# Fitting a nanobody to a DUF6922 domain-containing protein

This site on the DUF6922 domain-containing protein posed a mixed chemical problem. Its helices exposed aromatic and aliphatic side chains among charged residues and short loops, so a binder had to cover greasy surface while leaving polar groups either water or a partner.

Target sequence: MKRVKPVLRRTLFWDVSFDGIDYESNARFVIGRVLGRGNFEDWKELCRYYGLDRIRDEALQLRYMDKITLSFCKAIFDIPEERFRCCNTDPSIKKLWNY

Starting nanobody (VHH): QVQLQESGGGLVMTGGSLRLSCAVSGRTDKIKVIAWFRQAPGKEREFVSGMNWRSGRTYSADSVKDRFTISRDKTKNTVYLQMNSLKPEDTAVYYCAAFEVTYDSDTGNRILVAYWGQGTQVTVSS

Co-folded model of the target and the binder:
Amino acid sequence: MKRVKPVLRRTLFWDVSFDGIDYESNARFVIGRVLGRGNFEDWKELCRYYGLDRIRDEALQLRYMDKITLSFCKAIFDIPEERFRCCNTDPSIKKLWNY
Amino acid sequence: QVQLQESGGGLVMTGGSLRLSCAVSGRTDKIKVIAWFRQAPGKEREFVSGMNWRSGRTYSADSVKDRFTISRDKTKNTVYLQMNSLKPEDTAVYYCAAFEVTYDSDTGNRILVAYWGQGTQVTVSS
């Protein structure tokens, strides 16, 4: 299995050291960022590196997800909204998510 | 290969309706999801509505779920997007996309492959 790092746009990771990202230990962070802000080229790299099964599992555990991204994930994975952690979170956090 | 052809776009007044069509041809046996996306000038393509090909379940972005309905005519291999109560912010190029699951040859991972139509312009005026 090839472990070539994903080729992602640096602009996705403005708030951290891009070259210092550990894609093994920070998978959920990377996946969440690409799902929320990535384009389809970033998405393809995500799939190549992590695989759809890992992306699904990490997406289910994200604390928050914007509504468009959530709808896309529900469609791709055929998973009801109730399975997502972001949909079972504190109402105050849900208010921020529904903007 | 899957081929997609959109039609039905045009100019419409605020509050009006349009019905987009996506004719699906080629190999359809591996399609997992058919979806509509849209792209406004200067923005990324965003998900609008999708249908799981096998289950027939539909999913729509919250901003459109009360106004837009995705449907399928199995006999014509055609997917529709019925757009009601249109607003100026719905102005965009609308794309039909088919998503298939396959394996990446280098990693063996399950990956998603997308096939896109050429798009159809929807313009909603005040």

All structures and binding effects described here were computed, not measured. Numbering is sequential along each chain and follows no antibody scheme. Every mutation was in the binder, and each mutant was compared with the parent sequence, meaning the best design up to that point.

## 1. Lys32 to Asp, Asp104 to Asn, Ile111 to Tyr, Leu112 to Ile

Once the binder acquired these mutations, the complex was predicted to be far less stable. In CDR3, Ile111 had rested on target Cys47, and Leu112 on target Trp43, Leu52 and Ile76; the other two positions only grazed the surface. Reshaping the hydrophobic pair may have spoiled the fit, but the mutant could not be placed reliably. The starting sequence was retained.

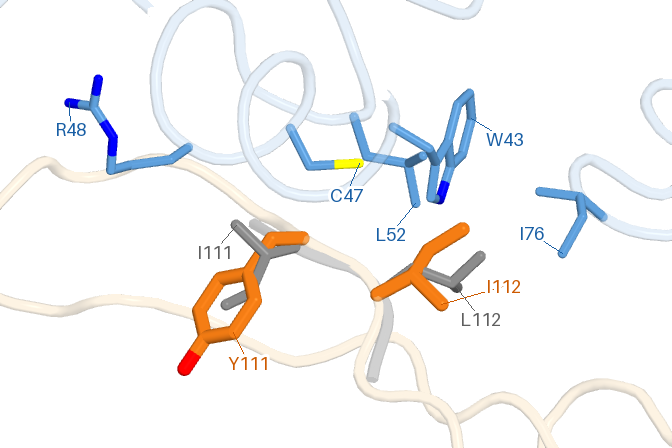
Leu112 to Ile and Ile111 to Tyr near target Trp43, Cys47, Leu52 and Ile76, with old side chains gray, new ones orange and target residues blue. The close-ups each come from a single predicted structure, whose polar contacts are dashed; the text follows the consensus of the predictions, so the two can differ.

## 2. Asn52 to Arg

Asn52 to Arg made for a better predicted binder. In CDR2, asparagine had simply leaned against target Asp78. Arginine kept that contact and added hydrogen bonds to the backbone of target Ala75 and Ile76. Carbonyls near a helix end often lack partners, and a long, positive donor probably suited them. The mutation was carried forward.

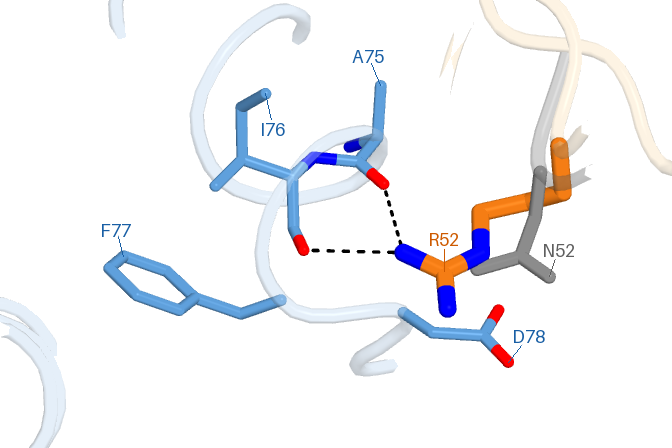
Asn52 to Arg beside target Ala75, Ile76 and Asp78.

## 3. Asn109 to Phe

Compared with the parent sequence, the binder carrying Asn109 to Phe showed a large loss of predicted affinity. Asn109 in CDR3 had hydrogen-bonded to the backbone of target Arg48 and Tyr49 and touched target Gly51. A phenyl ring cannot supply those bonds, and in this sequence it apparently found no compensation. No dependable binding mode emerged, and the mutant was dropped.

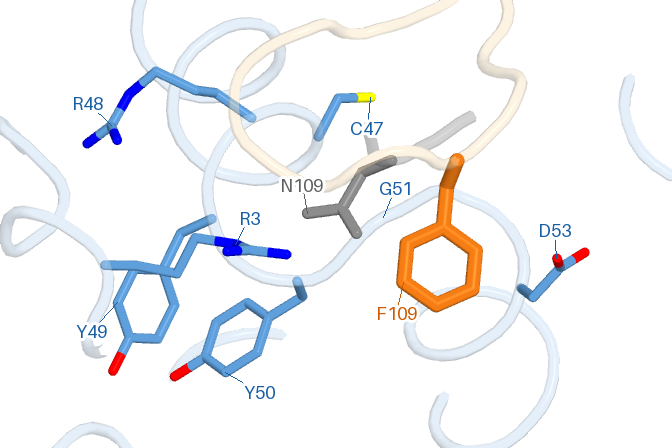
Asn109 to Phe, overlaid on the parent's pose, near target Arg48, Tyr49 and Gly51.

## 4. Lys30 to Asn, Tyr103 to Arg, Val113 to Ile, Ala114 to Pro

When these mutations entered the parent sequence, predicted binding improved. None of the positions had held a lasting target contact. Afterwards Pro114 brushed target Phe40, and the unchanged Arg110 settled against target Leu52. These small differences hardly explained the gain. Proline may have stiffened CDR3, but its effect was not isolated. All four mutations were carried forward.

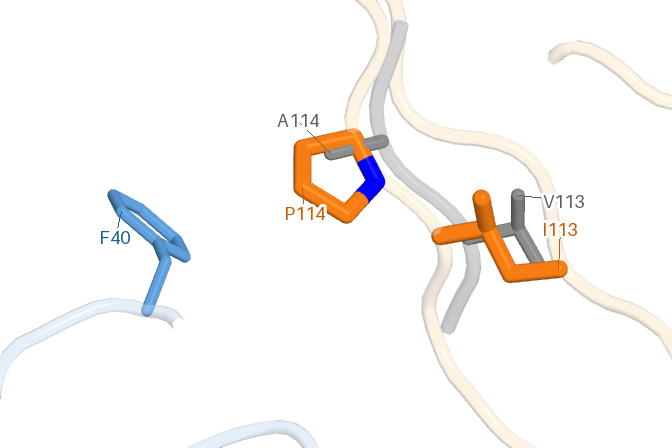
Ala114 to Pro and Val113 to Ile near target Phe40.

## 5. Tyr59 to Lys

With Tyr59 to Lys installed, the nanobody was modelled as a far inferior binder. Lysine still lay against target Lys74 and Ala75, but the tyrosine's hydrogen bond to target Asp78 disappeared, as did a salt bridge from binder Asp62 to target Lys67. The rigid ring probably positioned its donor better than a flexible chain could, and avoided placing positive charge beside target Lys74. Tyrosine stayed.

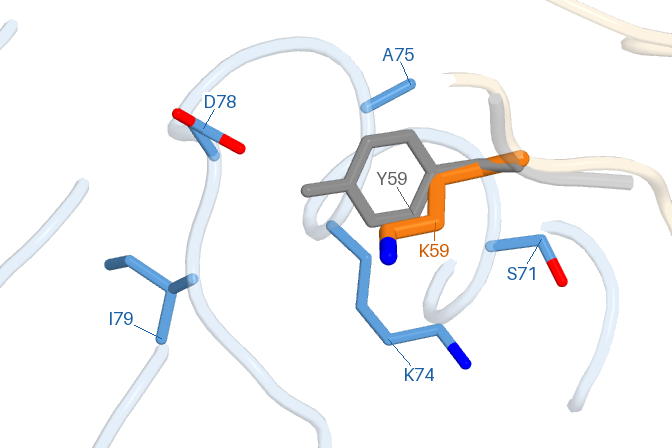
Tyr59 to Lys beside target Lys74, Ala75 and Asp78.

## 6. Pro114 to Ile

Pro114 to Ile left the predicted hold on the target about as it was. Isoleucine sat more fully against target Phe40, which proline had only skimmed. The extra hydrophobic contact may have been offset by lost backbone rigidity. The parent sequence stood.

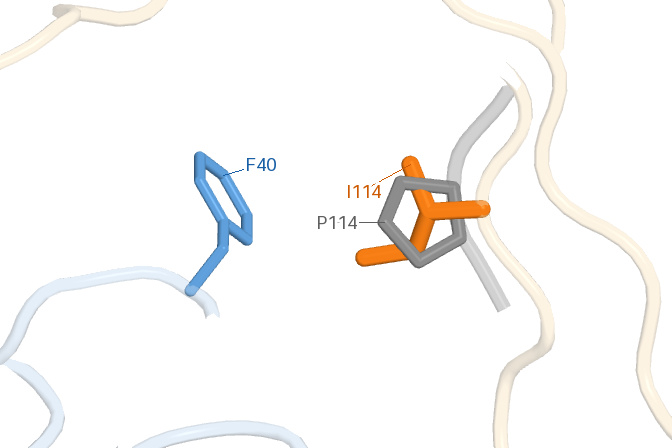
Pro114 to Ile next to target Phe40.

## 7. Arg110 to Ser

After the binder acquired Arg110 to Ser, the complex was predicted to be about as stable as before. Serine preserved both the packing and the backbone-to-backbone hydrogen bond with target Leu52. It gave up a salt bridge to target Asp53 but also removed a positive charge near target Arg56, and those effects plausibly cancelled. Arginine was retained.

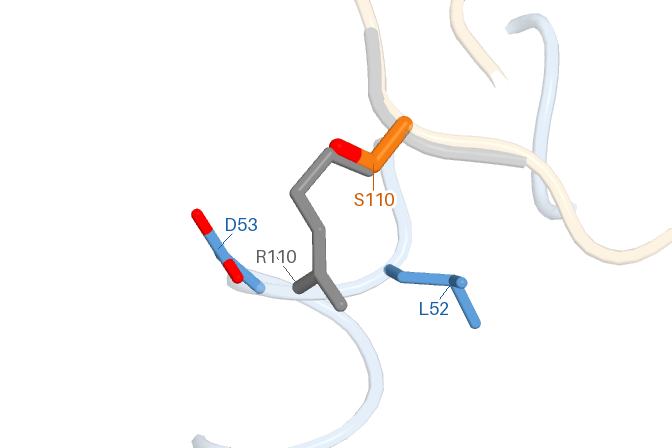
Arg110 to Ser beside target Leu52 and Asp53.

## 8. Pro114 to Trp

Pro114 to Trp made for an essentially unchanged binder in the prediction. The indole spread across target Phe40, Trp43 and Lys44, well beyond proline's reach, while binder Arg110 shifted its packing from target Leu52 to target Asp53. As with isoleucine, covering more surface here brought no evident advantage, and proline stayed.

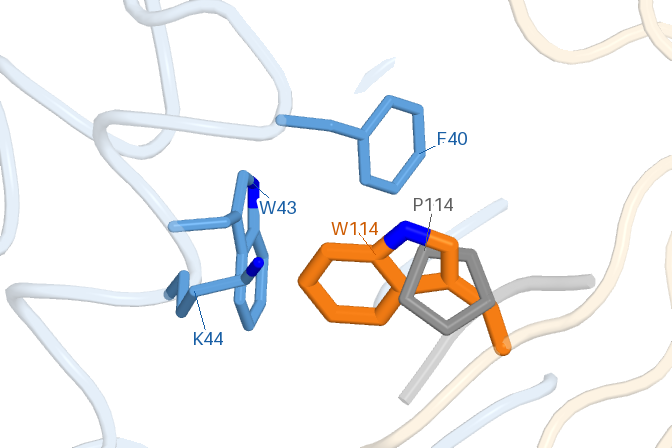
Pro114 to Trp with target Phe40, Trp43 and Lys44.

## 9. Phe99 to Leu

Relative to the parent sequence, the binder carrying Phe99 to Leu showed no clear change in predicted affinity. The ring had nestled against target Phe40, Phe72 and Ile76; leucine only grazed the latter two. Binder Val33 also lost contact with target Ile76, while framework Glu44 gained a salt bridge to target Arg9, perhaps offsetting the thinner packing. The mutation was not adopted.

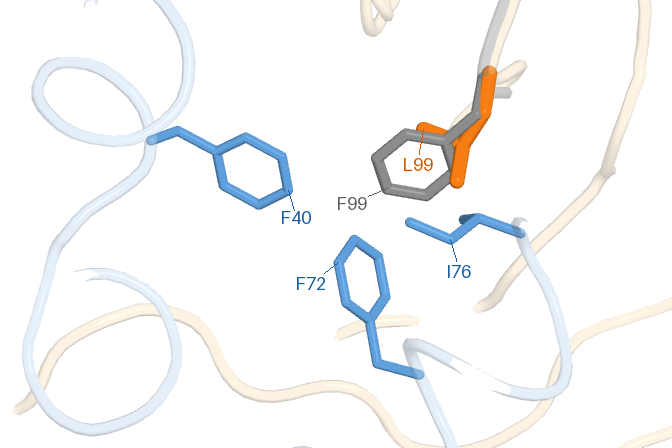
Phe99 to Leu among target Phe40, Phe72 and Ile76.

## 10. Arg52 to Tyr

When Arg52 to Tyr was introduced, predicted binding declined sharply. Tyrosine still touched target Asp78, but lost the salt bridge that arginine made to it in this parent, along with the hydrogen bonds to the backbone of target Ala75 and Ile76. Bulk apparently could not replace a charged donor at this helix end. Arginine remained.

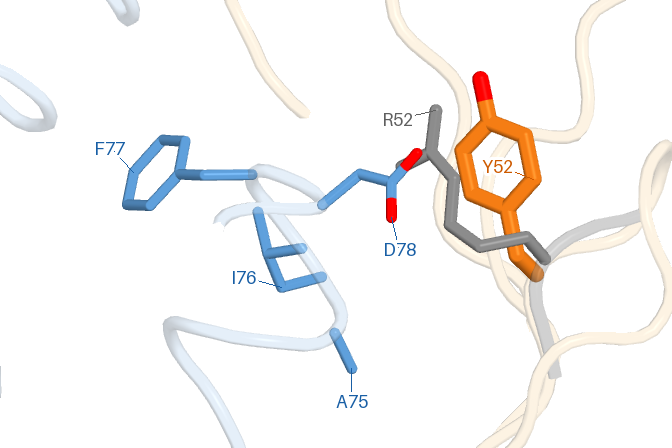
Arg52 to Tyr beside target Ala75, Ile76 and Asp78.

## 11. Arg52 to Tyr, Val101 to Ala, Leu112 to Phe

With these mutations installed, the nanobody was predicted to be a far inferior binder. Tyr52 again kept only its packing against target Asp78. Ala101 fell short of target Leu52, Phe112 retained target Leu52 and Ile76 but lost target Trp43, and binder Asp62 lost its salt bridge to target Lys67. The tyrosine alone had been very costly, so the other mutations could not be judged. None was kept.

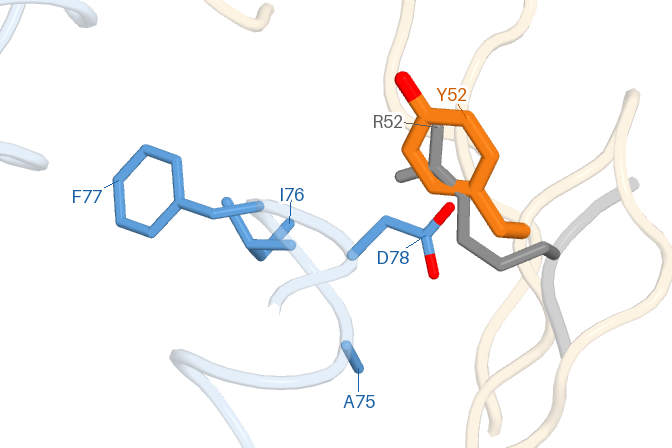
Arg52 to Tyr in the triple mutant, near target Ala75, Ile76 and Asp78.

## 12. Ile34 to Val, Val101 to Glu, Asn109 to Phe

These mutations left the predicted hold on the target tighter. Phe109 exchanged asparagine's hydrogen bonds for broad contact with target Arg3, Tyr49, Tyr50 and Gly51. Glu101 only brushed target Leu52, where valine had packed, and position 34 remained without a lasting contact. Elsewhere in the binder, Glu44 formed a salt bridge to target Arg9, Ile113 reached target Lys44, and Leu112 traded packing against target Trp43 for a backbone hydrogen bond to it.

Asn109 to Phe had fared very badly in mutant 3. Its companions here, or the mutations inherited from mutant 4, may have let CDR3 settle differently and accommodate the ring. The credit belonged to the combination, which became the parent sequence.

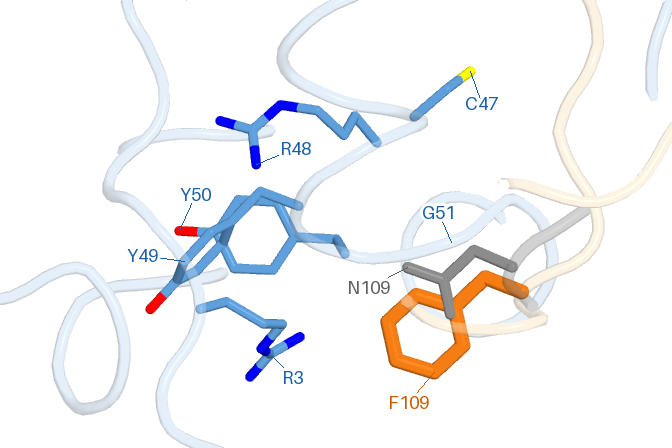
Asn109 to Phe with target Arg3, Tyr49, Tyr50 and Gly51.

## 13. Arg57 to Lys, Tyr59 to Asn, Phe99 to Pro

Once the binder took on these mutations, the modelled complex was far less stable. Arg57 had formed a salt bridge and Tyr59 a hydrogen bond with target Asp78, while Phe99 had covered target Phe40 and Phe72. Disturbing polar and hydrophobic contacts together may have been too much, although the mutant's placement was too uncertain to tell. It was discarded.

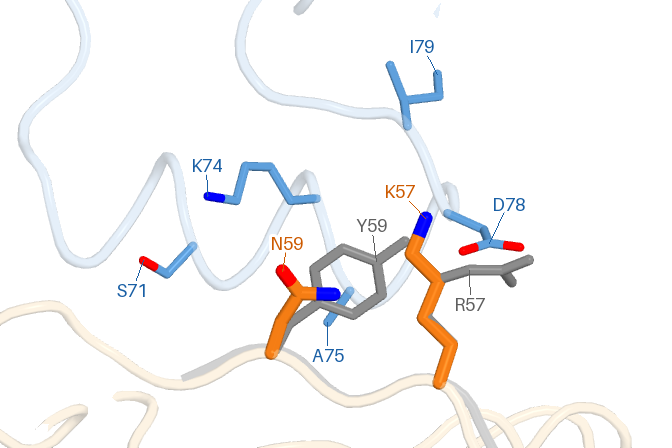
Tyr59 to Asn and Arg57 to Lys, superimposed on the parent's pose, near target Lys74, Ala75 and Asp78.

## 14. Arg57 to Lys, Phe109 to Tyr, Pro114 to Val

This set made for a worse predicted binder. Lys57 preserved the salt bridge to target Asp78, Val114 still met target Phe40, and Tyr109 hydrogen-bonded to target Arg3 instead of packing against it. However, binder Ile113 lost target Lys44, and Leu112 reverted from backbone hydrogen bonding to packing at target Trp43. That suggested a shift in CDR3, with no single mutation identifiable as the cause. The parent sequence stood.

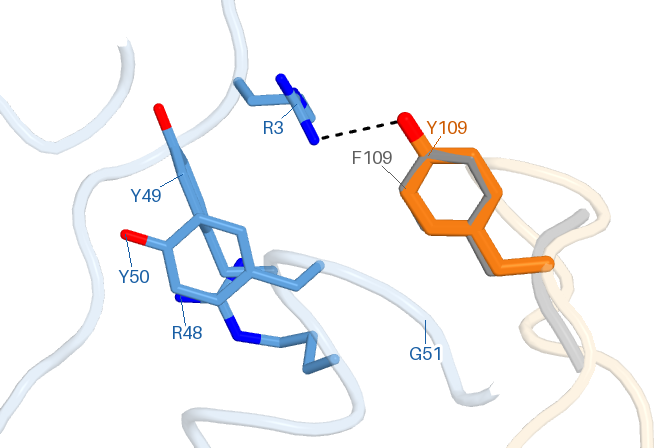
Phe109 to Tyr beside target Arg3, Tyr49, Tyr50 and Gly51.

## 15. Arg52 to Met, Arg57 to Leu, Arg110 to Tyr, Ile111 to Leu

Compared with the parent sequence, this mutant showed a large loss of predicted affinity. It removed the arginines facing target Asp78 and Asp53 and reshaped the side chain resting on target Cys47. No trustworthy arrangement was obtained, but losing Arg52's hydrogen bonds was a likely contributor, given mutant 10. The set was rejected.

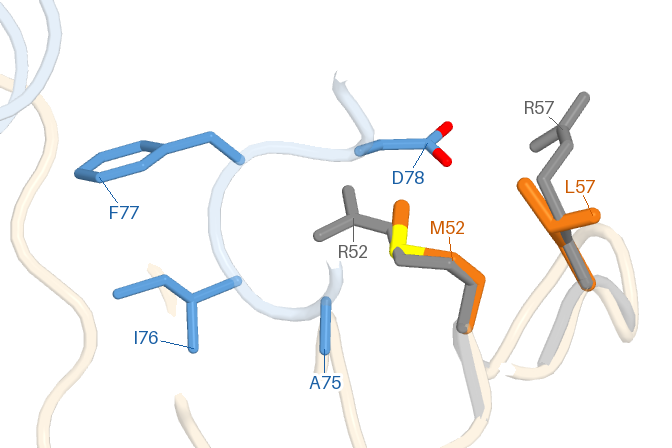
Arg52 to Met and Arg57 to Leu, overlaid on the parent's pose, near target Ala75, Ile76 and Asp78.

## 16. Arg52 to Ser, Phe99 to Thr, Arg110 to Ser, Ile111 to Arg

When these mutations were introduced, predicted binding declined steeply, and the new contacts could not be established. Ser52 was probably too short to reach the target helix end, Thr99 offered little to target Phe40 and Phe72, and Arg111 put a charge where isoleucine had met target Cys47. Ser110, tolerated alone in an earlier parent, was the least likely culprit. Nothing was carried forward.

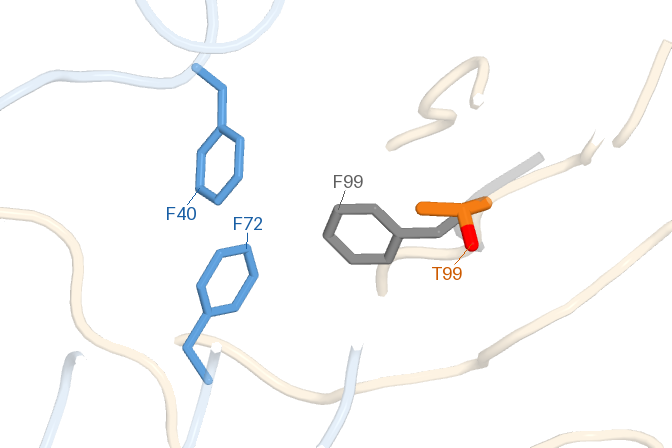
Phe99 to Thr, superimposed on the parent's pose, near target Phe40 and Phe72.

## 17. Arg52 to Asn, Phe109 to Asn, Ile113 to Val, Pro114 to Ala

With these starting residues reinstalled, the nanobody was predicted to be an inferior binder. Asn52 lost the bonds to the target backbone, and positions 113 and 114 let go of target Lys44 and Phe40. The salt bridge to target Arg9 and the hydrogen bond to target Trp43 also vanished. In return, Asn109 bonded to the backbone of target Arg48 and Tyr49, Thr107 to that of target Arg48, and Ser55 to target Asp78. These polar gains apparently fell short, and the parent sequence stayed.

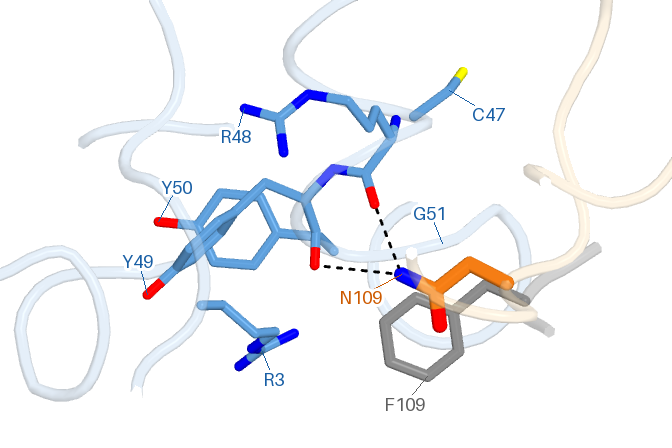
Phe109 to Asn beside target Arg48, Tyr49 and Gly51.

## 18. Tyr59 to Trp, Thr107 to Asn, Arg110 to Leu, Pro114 to Arg

These mutations left the predicted hold far looser, with no well-defined complex to inspect. Trp59 lacked the hydroxyl that had bonded to target Asp78, Leu110 could not pair with target Asp53, and Asn107 replaced a threonine lying against target Arg3. Arg114 brought a charge to the position facing target Phe40. Any of these could have contributed, and none was adopted.

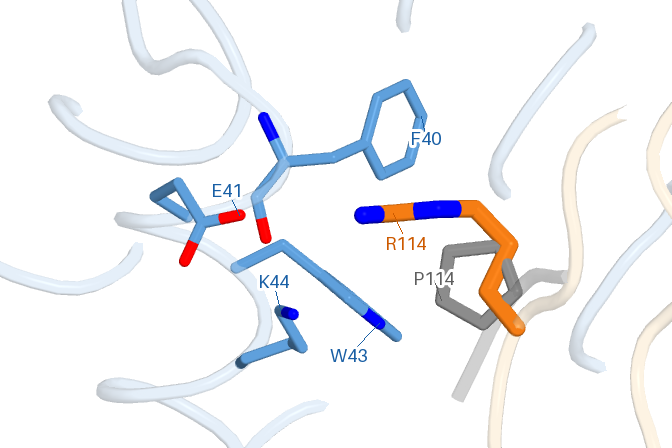
Pro114 to Arg, overlaid on the parent's pose, near target Phe40, Glu41, Trp43 and Lys44.

## 19. Arg57 to Lys, Tyr59 to Ser, Glu101 to Asp, Leu112 to Thr

After the binder acquired these mutations, the complex was predicted to be far less stable. Every replacement was shorter, including those at the salt bridge to target Asp78 and the glancing contact with target Leu52. The likelier costs were removing the Tyr59 ring from target Lys74 and Ala75 and the Leu112 side chain from target Leu52 and Ile76, though the mutant's geometry remained unresolved. The parent sequence was retained.

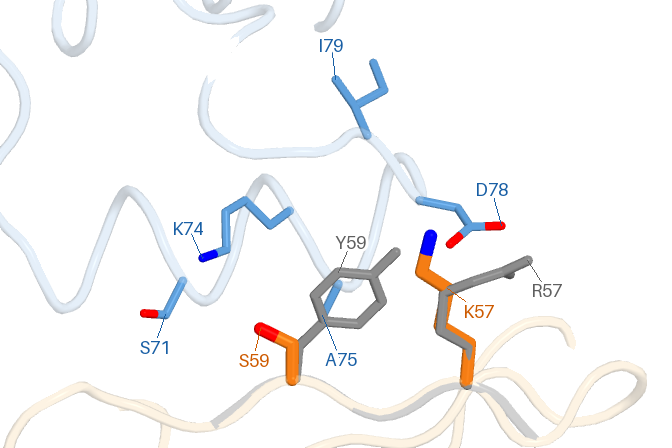
Tyr59 to Ser and Arg57 to Lys, superimposed on the parent's pose, near target Lys74, Ala75 and Asp78.

## The resulting design and the target's preferences

Mutant 12 was the best design, with a confidently modelled interface and far better predicted binding than the start. It combined its own three mutations with those of mutants 2 and 4.

Final sequence: QVQLQESGGGLVMTGGSLRLSCAVSGRTDNIKVVAWFRQAPGKEREFVSGMRWRSGRTYSADSVKDRFTISRDKTKNTVYLQMNSLKPEDTAVYYCAAFEETRDSDTGFRILIPYWGQGTQVTVSS

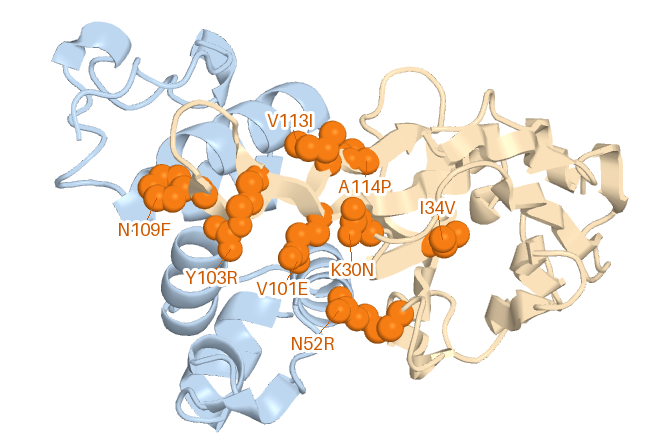
The whole final complex, with the target pale blue, the binder pale orange and side chains that differ from the start as orange spheres.

The predictions most clearly favored hydrogen-bond donors in CDR2, around the target helix end from Ala75 to Asp78. Single mutations supported the long, positive Arg52 and the aromatic donor Tyr59. Arg57 added a salt bridge, although it was never varied alone.

The favored design also covered the hydrophobic face. Framework Phe37, Phe47 and Trp116, with CDR3 Phe99, lay over target Phe40 and Phe72, while Ile111 and Leu112 met target Cys47, Leu52 and Ile76. Every mutant altering that aliphatic pair fared much worse, always alongside other changes. Phe109 was favored only in combination, so it is best transferred together with the mutations of mutants 4 and 12.

There was latitude for leucine at binder position 99, serine at 110, where the backbone supplied the hydrogen bond, and isoleucine or tryptophan at 114, each tested singly. The predictions argued against removing the charged donor at 52, replacing the tyrosine at 59, or disrupting the CDR2 and CDR3 contacts together.